Mutating a nanobody against a Verrucomicrobiota helix-turn-helix protein

The surface this nanobody covered was made of helices and a connecting loop, with hydrophobic side chains lying among polar and charged ones. It belonged to a helix-turn-helix domain-containing protein from Verrucomicrobiota, possibly a single domain of that protein. All structures and binding effects described here were computed, and experiments might show something different.

Target sequence: METSLSTESKPKLVDANGLLEVLFDKSSRPSVRWVRQMQAQRKIPYVKIGHLVRFDVEEVRQALSENCTVNPRRR

Starting nanobody (VHH): QVQLVETGGGLVQAGGSLRLSCAASGSTSSILTLGWFRQAPGKEREFVATILIYNGNTYYADSVKGRFTISRDNGKNMVYLQMHSLKPEDTAIYYCAAALRITPYNAGAFNYWGQGTQVTVSS

This is the structural model for those sequences.
């Protein structure tokens, strides 16, 4: 699946490994457990197609970027 | 396209402090990692500090731990590097960098780079 050249074209759905390849460089790539944790914490969107879980990379990227802008603040 | 502009560099005596600022503009909604790297004359660019957008975790090179702090401004696309207890070996051009990936250390994974700001620490 595509690595870092996502465009504004039709959405492409990837599995958990494909998502990790896009979101992380190889040296920093966690296991599929990271994806499952993000799903469980409702930090990333996903789509169920029968028994399969798939991800729209651009929706995931946007969710990760938006969610983090609130939490790291110091008061 | 993302533009990064650093400010705050300069000349400081050993033991002193500086705060670098970086303003990110353009298509910043896709950025997942912000960071600082530095390059001394005749040396390769090295990692200094990163902050991951999605969870706020920070990472530091061993040589700067306890002395440097990376932070970002909520909603304004600003990232900062607060430097204390500066040493002559901290002398370098400091680069702000942004990545479309979650990448704590790897300069090769960063997509956007600023022009750099010189930090010179005199003994």

Residues are numbered sequentially along each chain, without an antibody numbering scheme. At the outset, the binder's CDR1 lay against the target helix carrying Arg61, Leu64 and Ser65, CDR2 reached the target's Trp34, and CDR3 ran along the target from Val22 to Asp25. Each design was made from the running best, initially the starting nanobody, and compared with it.

1. The first design carried p.Ile102Arg in CDR3. The isoleucine had packed against the target's Phe24 and Trp34 and shared a backbone hydrogen bond with Leu23. Predicted binding was far weaker, and the mutation was dropped. No reliable pose emerged, but a long, charged side chain probably suited this hydrophobic spot poorly.

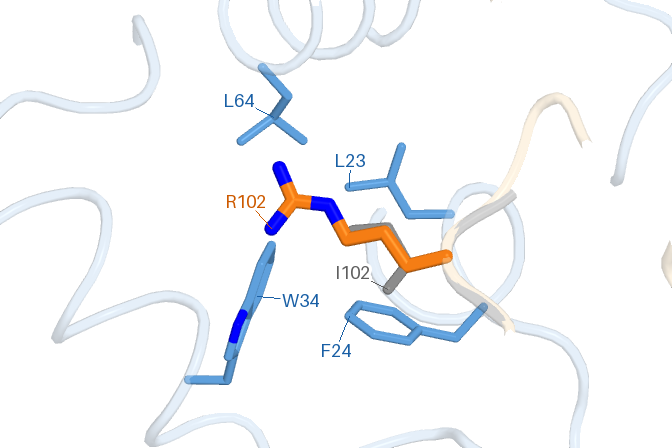
The p.Ile102Arg variant laid onto the earlier pose near target Leu23, Phe24 and Trp34, with the old side chain gray, the new one orange and target residues blue. Each close-up shows one of several predicted models, with close polar atoms joined by dashes; the description keeps to bonds found in a majority of the models.

2. Next door, p.Arg101Leu replaced an arginine that hydrogen-bonded to the backbone of target Val22 and rested on Leu23. Predicted binding was about the same, so arginine stayed. Leucine lay against the target's Leu23, Phe24 and Asp25, perhaps making up in packing for the lost hydrogen bond.

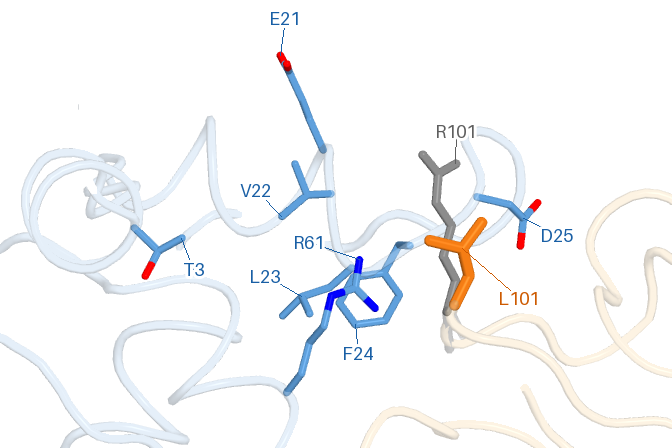
p.Arg101Leu beside target Val22, Leu23, Phe24 and Asp25.

3. The pair p.Leu34Asn/p.Asn57Asp changed a CDR1 and a CDR2 residue, neither in steady contact with the target. It was expected neither to help nor to hurt and was set aside. The new residues also made no lasting contact, which likely explained the indifference.

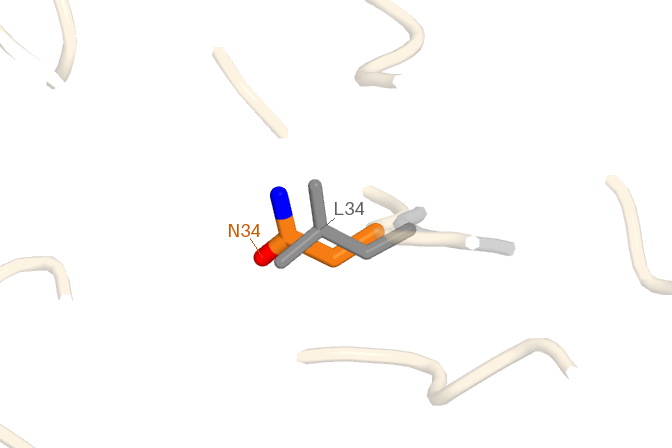
p.Leu34Asn, with no target residue close enough to draw.

4. In CDR3, p.Pro104Glu replaced a proline that only grazed the target's Ser28. Predicted binding was stronger, and this design became the running best. Glu104 packed on that serine and hydrogen-bonded to it through its own backbone. Binder Val-to-loop pairing was not yet at issue; Ile102 added a backbone hydrogen bond with target Asp25, while binder Thr103 traded its hydrogen bond to Asp25 for packing. Removing proline frees a backbone NH and loosens the chain, which may have let CDR3 settle against the target loop.

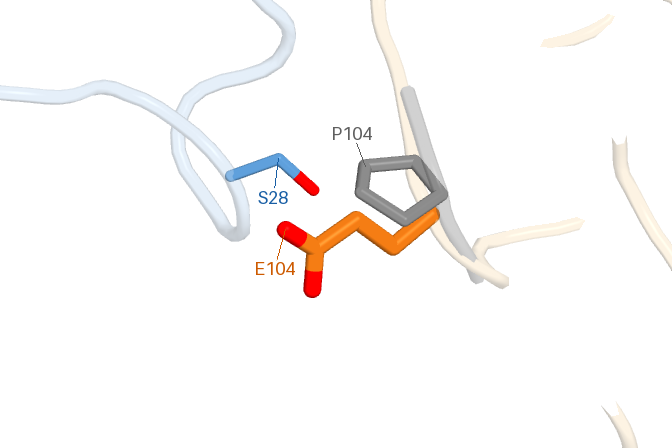
p.Pro104Glu beside target Ser28.

5. With p.Leu52Phe/p.Glu104Lys, a CDR2 leucine lacking steady contact changed along with the glutamate on target Ser28. Predicted binding hardly moved, and neither mutation was kept. Phe52 brushed Ser28, and Lys104 retained the backbone hydrogen bond. Binder Arg101 and Thr103 gained hydrogen bonds, while Asn106 let go of target Asp25. The tolerated charge reversal suggested that the backbone at 104 mattered more than the charge, though the second mutation clouded the comparison.

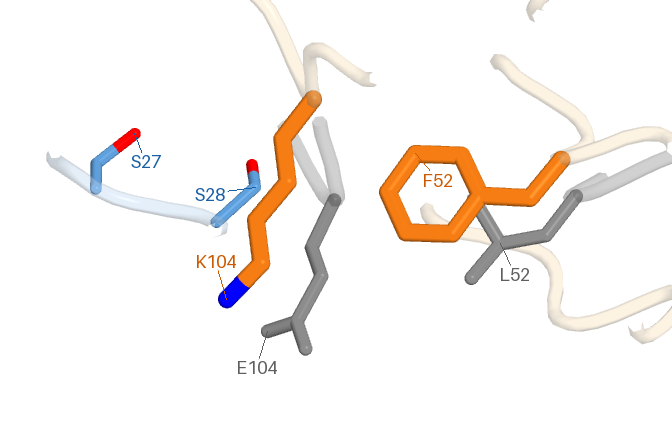
p.Leu52Phe/p.Glu104Lys near target Ser27 and Ser28.

6. The CDR2 mutation p.Tyr54Asn removed a ring that packed on the target's Trp34, Met38 and Leu64, along with a hydrogen bond to Trp34. It was expected to hurt greatly and was discarded. Asparagine reached only Leu64, and was presumably too small and polar to cover this hydrophobic patch.

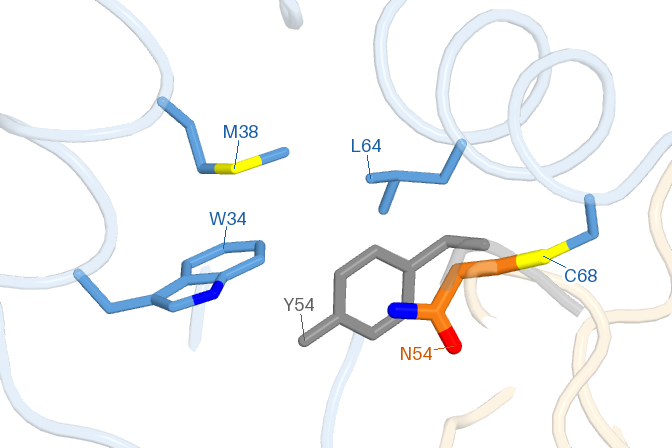
p.Tyr54Asn among target Trp34, Met38 and Leu64.

7. In CDR1, p.Ser30His enlarged a residue that lightly touched the target's Glu58 and Arg61. Predicted binding was essentially unchanged, and serine remained. Histidine hydrogen-bonded to Glu58 and packed on Arg61 and Gln62. Such polar contacts may only have repaid the cost of displacing water.

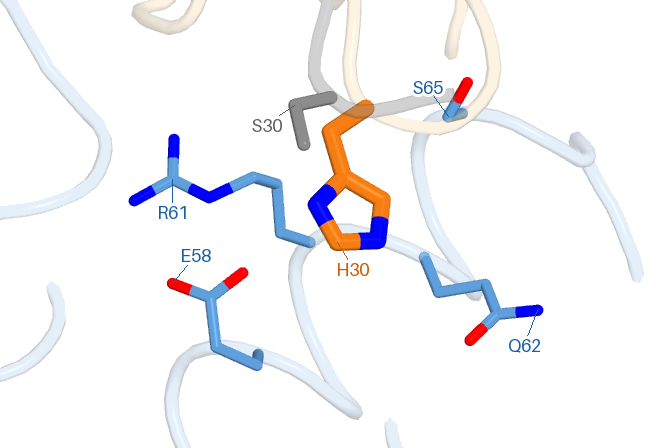
p.Ser30His near target Glu58, Arg61 and Gln62.

8. The mutation p.Tyr105His altered a CDR3 residue that skimmed the target's Ser27. It made no real difference to predicted binding and was left behind. Histidine had no steady contact, suggesting that the tyrosine's light touch had contributed little.

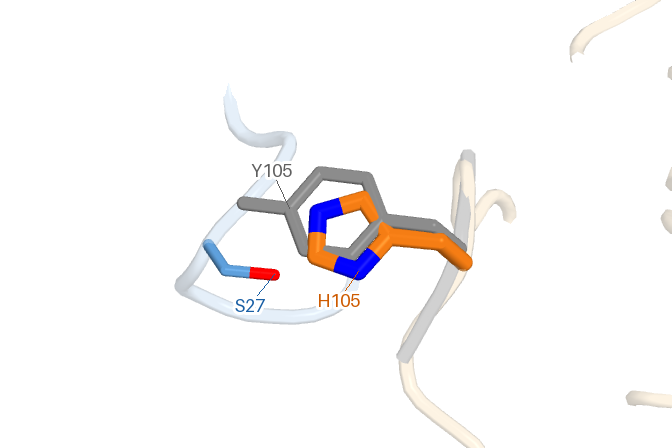
p.Tyr105His near target Ser27.

9. Also in CDR3, p.Leu100Arg replaced a leucine whose backbone hydrogen-bonded to the target's Arg61. The change was expected to help, giving a new running best. Arg100 kept that bond, packed on Arg61 and formed a salt bridge with target Glu58. The salt bridge and packing apparently outweighed any repulsion between the neighbouring arginines.

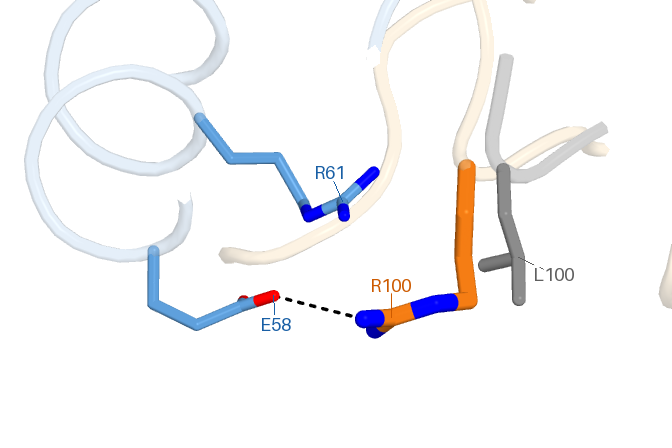
p.Leu100Arg beside target Glu58 and Arg61.

10. The CDR2 mutation p.Asn55Ile changed a residue with no steady target contact. Predicted binding fell sharply, so asparagine was retained. Isoleucine made no steady contact either, yet the hydrogen bonds from binder Ile31 to target Ser65 and from binder Tyr54 to target Trp34 disappeared. Direct contacts could not explain this; asparagine may have supported a loop shape that a branched side chain disfavoured.

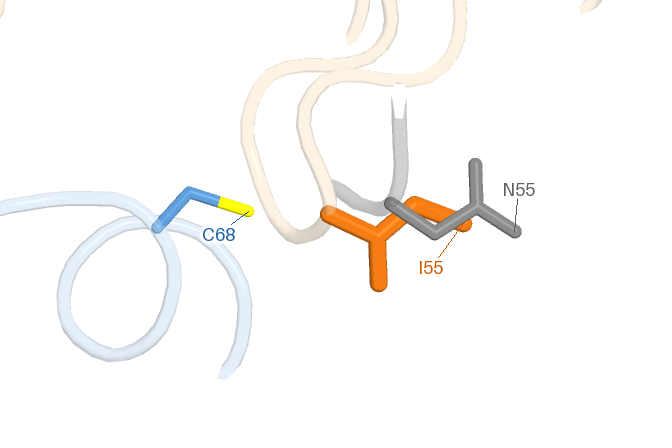
p.Asn55Ile near target Cys68.

11. In CDR1, p.Ser29Tyr replaced a serine that hydrogen-bonded through its backbone to target Ser65. Predicted binding stayed level, and the running best stood. Tyrosine made the same bond and added nothing, as might be expected of a contact that needs no side chain.

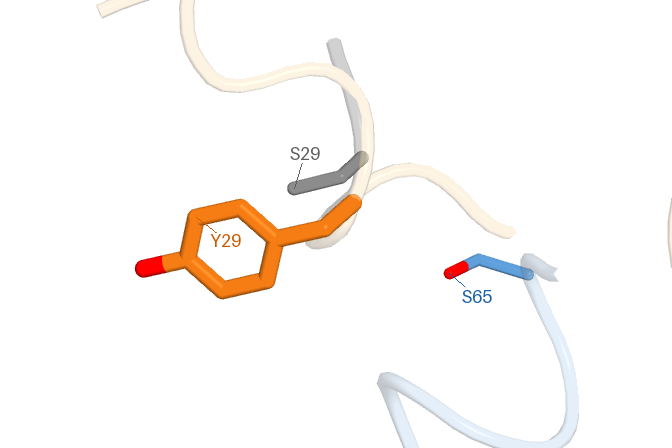
p.Ser29Tyr beside target Ser65.

12. Further along CDR1, p.Leu32Trp enlarged a leucine nestled against the target's Arg61, Leu64 and Ser65. Predicted binding was much weaker, and the design was dropped. Tryptophan still packed on Arg61 and Leu64, but target Ser65 lost contact with binder residues 29, 31, 32 and 53. The bulky ring probably pushed the binder off this part of the helix.

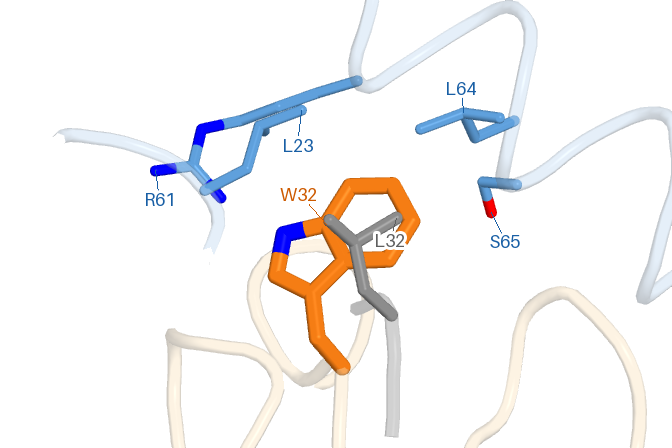
p.Leu32Trp among target Leu23, Arg61, Leu64 and Ser65.

13. The pair p.Leu52Phe/p.Ile102Val changed the CDR2 leucine without steady contact and the CDR3 isoleucine that packed on target Phe24 and paired with the backbone of Leu23 and Asp25. Together they were expected to help, and both entered the running best. Val102 preserved those contacts, and Phe52 packed on target Ser28. In CDR1, Thr28, Ser29 and Leu32 gained contacts with target Ser65, Gln62 and Leu23, respectively, while binder Tyr54 lost Met38 and its hydrogen bond to Trp34. The binder may have reseated more snugly, but neither mutation could be credited alone.

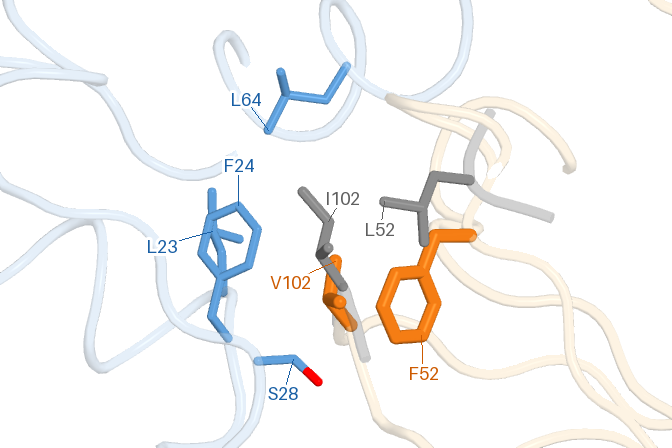
p.Leu52Phe/p.Ile102Val near target Leu23, Phe24 and Ser28.

14. The mutation p.Ser30Ala removed the hydroxyl from a CDR1 residue now just brushing the target's Arg61 and Ser65. No appreciable change in binding was predicted, and it was not adopted. Alanine touched both just as lightly, so the hydroxyl seemed dispensable.

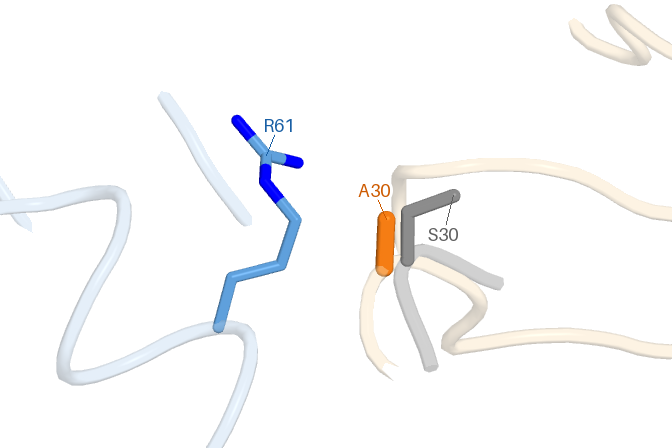
p.Ser30Ala near target Arg61.

15. With p.Leu32Tyr, the CDR1 leucine packing on target Leu23, Arg61, Leu64 and Ser65 became aromatic. This was expected to hurt badly, and leucine stayed. The complex could not be placed with confidence; as with tryptophan, the ring was probably too large for the space.

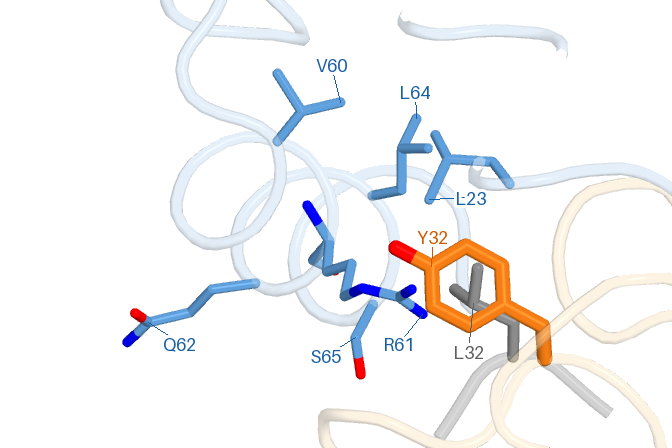
p.Leu32Tyr near target Leu23, Arg61, Leu64 and Ser65.

16. In CDR3, p.Val102Leu lengthened the residue that rested on target Phe24 and paired with the backbone of Leu23 and Asp25. Predicted binding was weaker, so valine was kept. Leucine held the same contacts, and binder Tyr54 regained its lost ones, but binder Ser29, Leu32 and Phe52 came away from target Gln62, Leu23 and Ser28, respectively. The longer side chain seemed to undo much of the reseating seen in design 13.

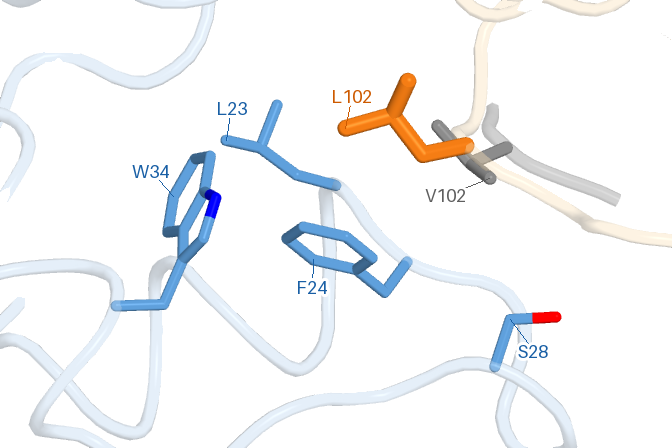
p.Val102Leu near target Leu23, Phe24, Ser28 and Trp34.

17. The mutation p.Leu32Trp returned in the newer background, where the leucine touched target Leu23 as well as Arg61, Leu64 and Ser65. Again predicted binding was far weaker, and it was discarded. Tryptophan added packing on target Phe24 and a hydrogen bond to the backbone of Arg61, but binder Thr28 and Ile31 lost their bonds to Ser65. Its own gains apparently came at the expense of the surrounding loop.

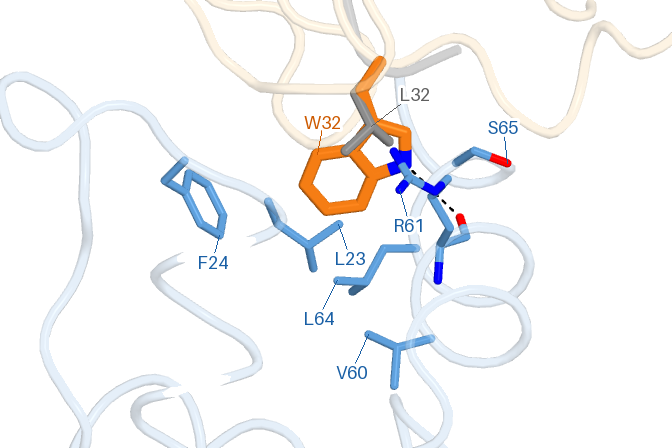
p.Leu32Trp, with the old binder laid onto the new pose, near target Leu23, Phe24, Arg61, Leu64 and Ser65.

18. In CDR1, p.Ile31Gln replaced an isoleucine whose backbone hydrogen-bonded to target Ser65. The mutation was expected to hurt severely and was not carried forward. No trustworthy pose was found. A backbone contact alone did not explain this sensitivity, though the hydrophobic side chain may have held CDR1 in shape.

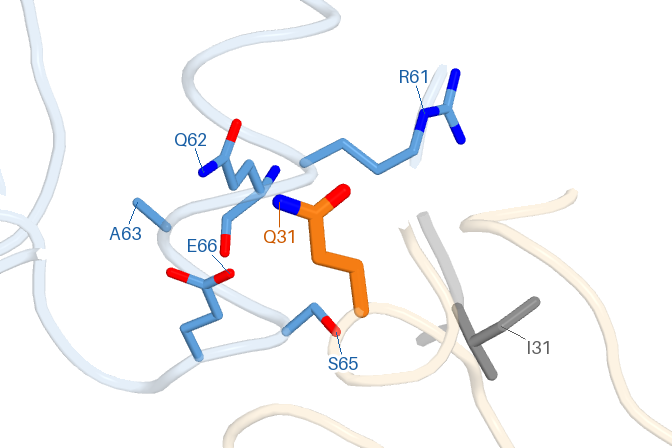
The p.Ile31Gln variant laid onto the earlier pose near target Arg61, Gln62, Ser65 and Glu66.

19. The pair p.Ser30Asn/p.Val102Tyr altered the serine grazing target Arg61 and Ser65 and the valine on target Phe24. Predicted binding was much weaker, and the running best remained. Asn30 packed on Arg61, and Tyr102 kept the backbone pairing while spreading over target Leu23, Phe24 and Leu64. Binder Ser29 and Leu32 lost their packing on Gln62 and Leu23. Crowding by tyrosine was the likelier cause, given the earlier tolerance at position 30, but the mutations were not separated.

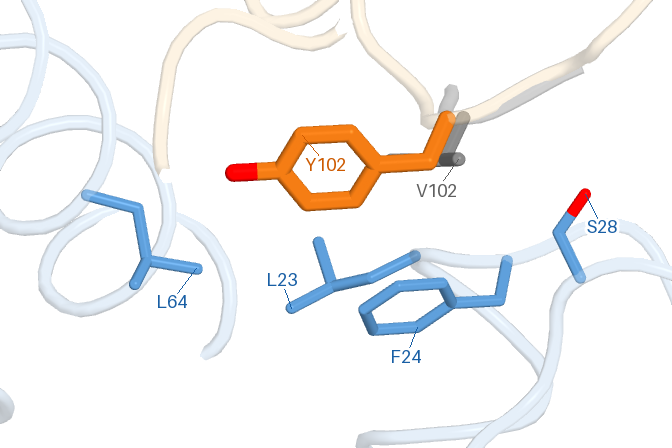
p.Val102Tyr near target Leu23, Phe24, Ser28 and Leu64.

The best overall was design 13, carrying p.Leu52Phe/p.Leu100Arg/p.Ile102Val/p.Pro104Glu relative to the start. Its interface was modelled with confidence, and its predicted binding was far stronger than the starting nanobody's.

Final sequence: QVQLVETGGGLVQAGGSLRLSCAASGSTSSILTLGWFRQAPGKEREFVATIFIYNGNTYYADSVKGRFTISRDNGKNMVYLQMHSLKPEDTAIYYCAAARRVTEYNAGAFNYWGQGTQVTVSS

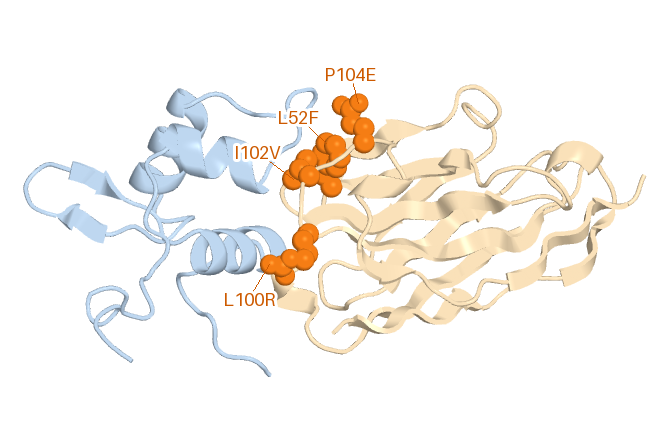
The final complex, with the target pale blue, the binder pale orange and the side chains that differ from the start as orange spheres.

Against this target, the predictions favoured a close fit over added bulk. CDR3 paired with the backbone of target Leu23 and Asp25, and did best with a compact hydrophobic valine at binder position 102, on Phe24. Arginine at 100 reached the target's Glu58, and a non-proline residue at 104 engaged its Ser28. In CDR1, leucine at 32 fitted between target Leu23 and the helix, while the loop's backbone held Ser65. In CDR2, an aromatic ring at 54 covered target Trp34 and Leu64, and phenylalanine at 52 was favoured in company with Val102.

The predictions argued against large aromatic rings at binder position 32, long or charged side chains at 102, a small polar residue at 54, and casual replacement of Ile31 or Asn55, which may shape their loops. Positions 29, 30, 34, 57, 101 and 105 accepted changes with little predicted effect, and new contacts were of little use when they dislodged their neighbours.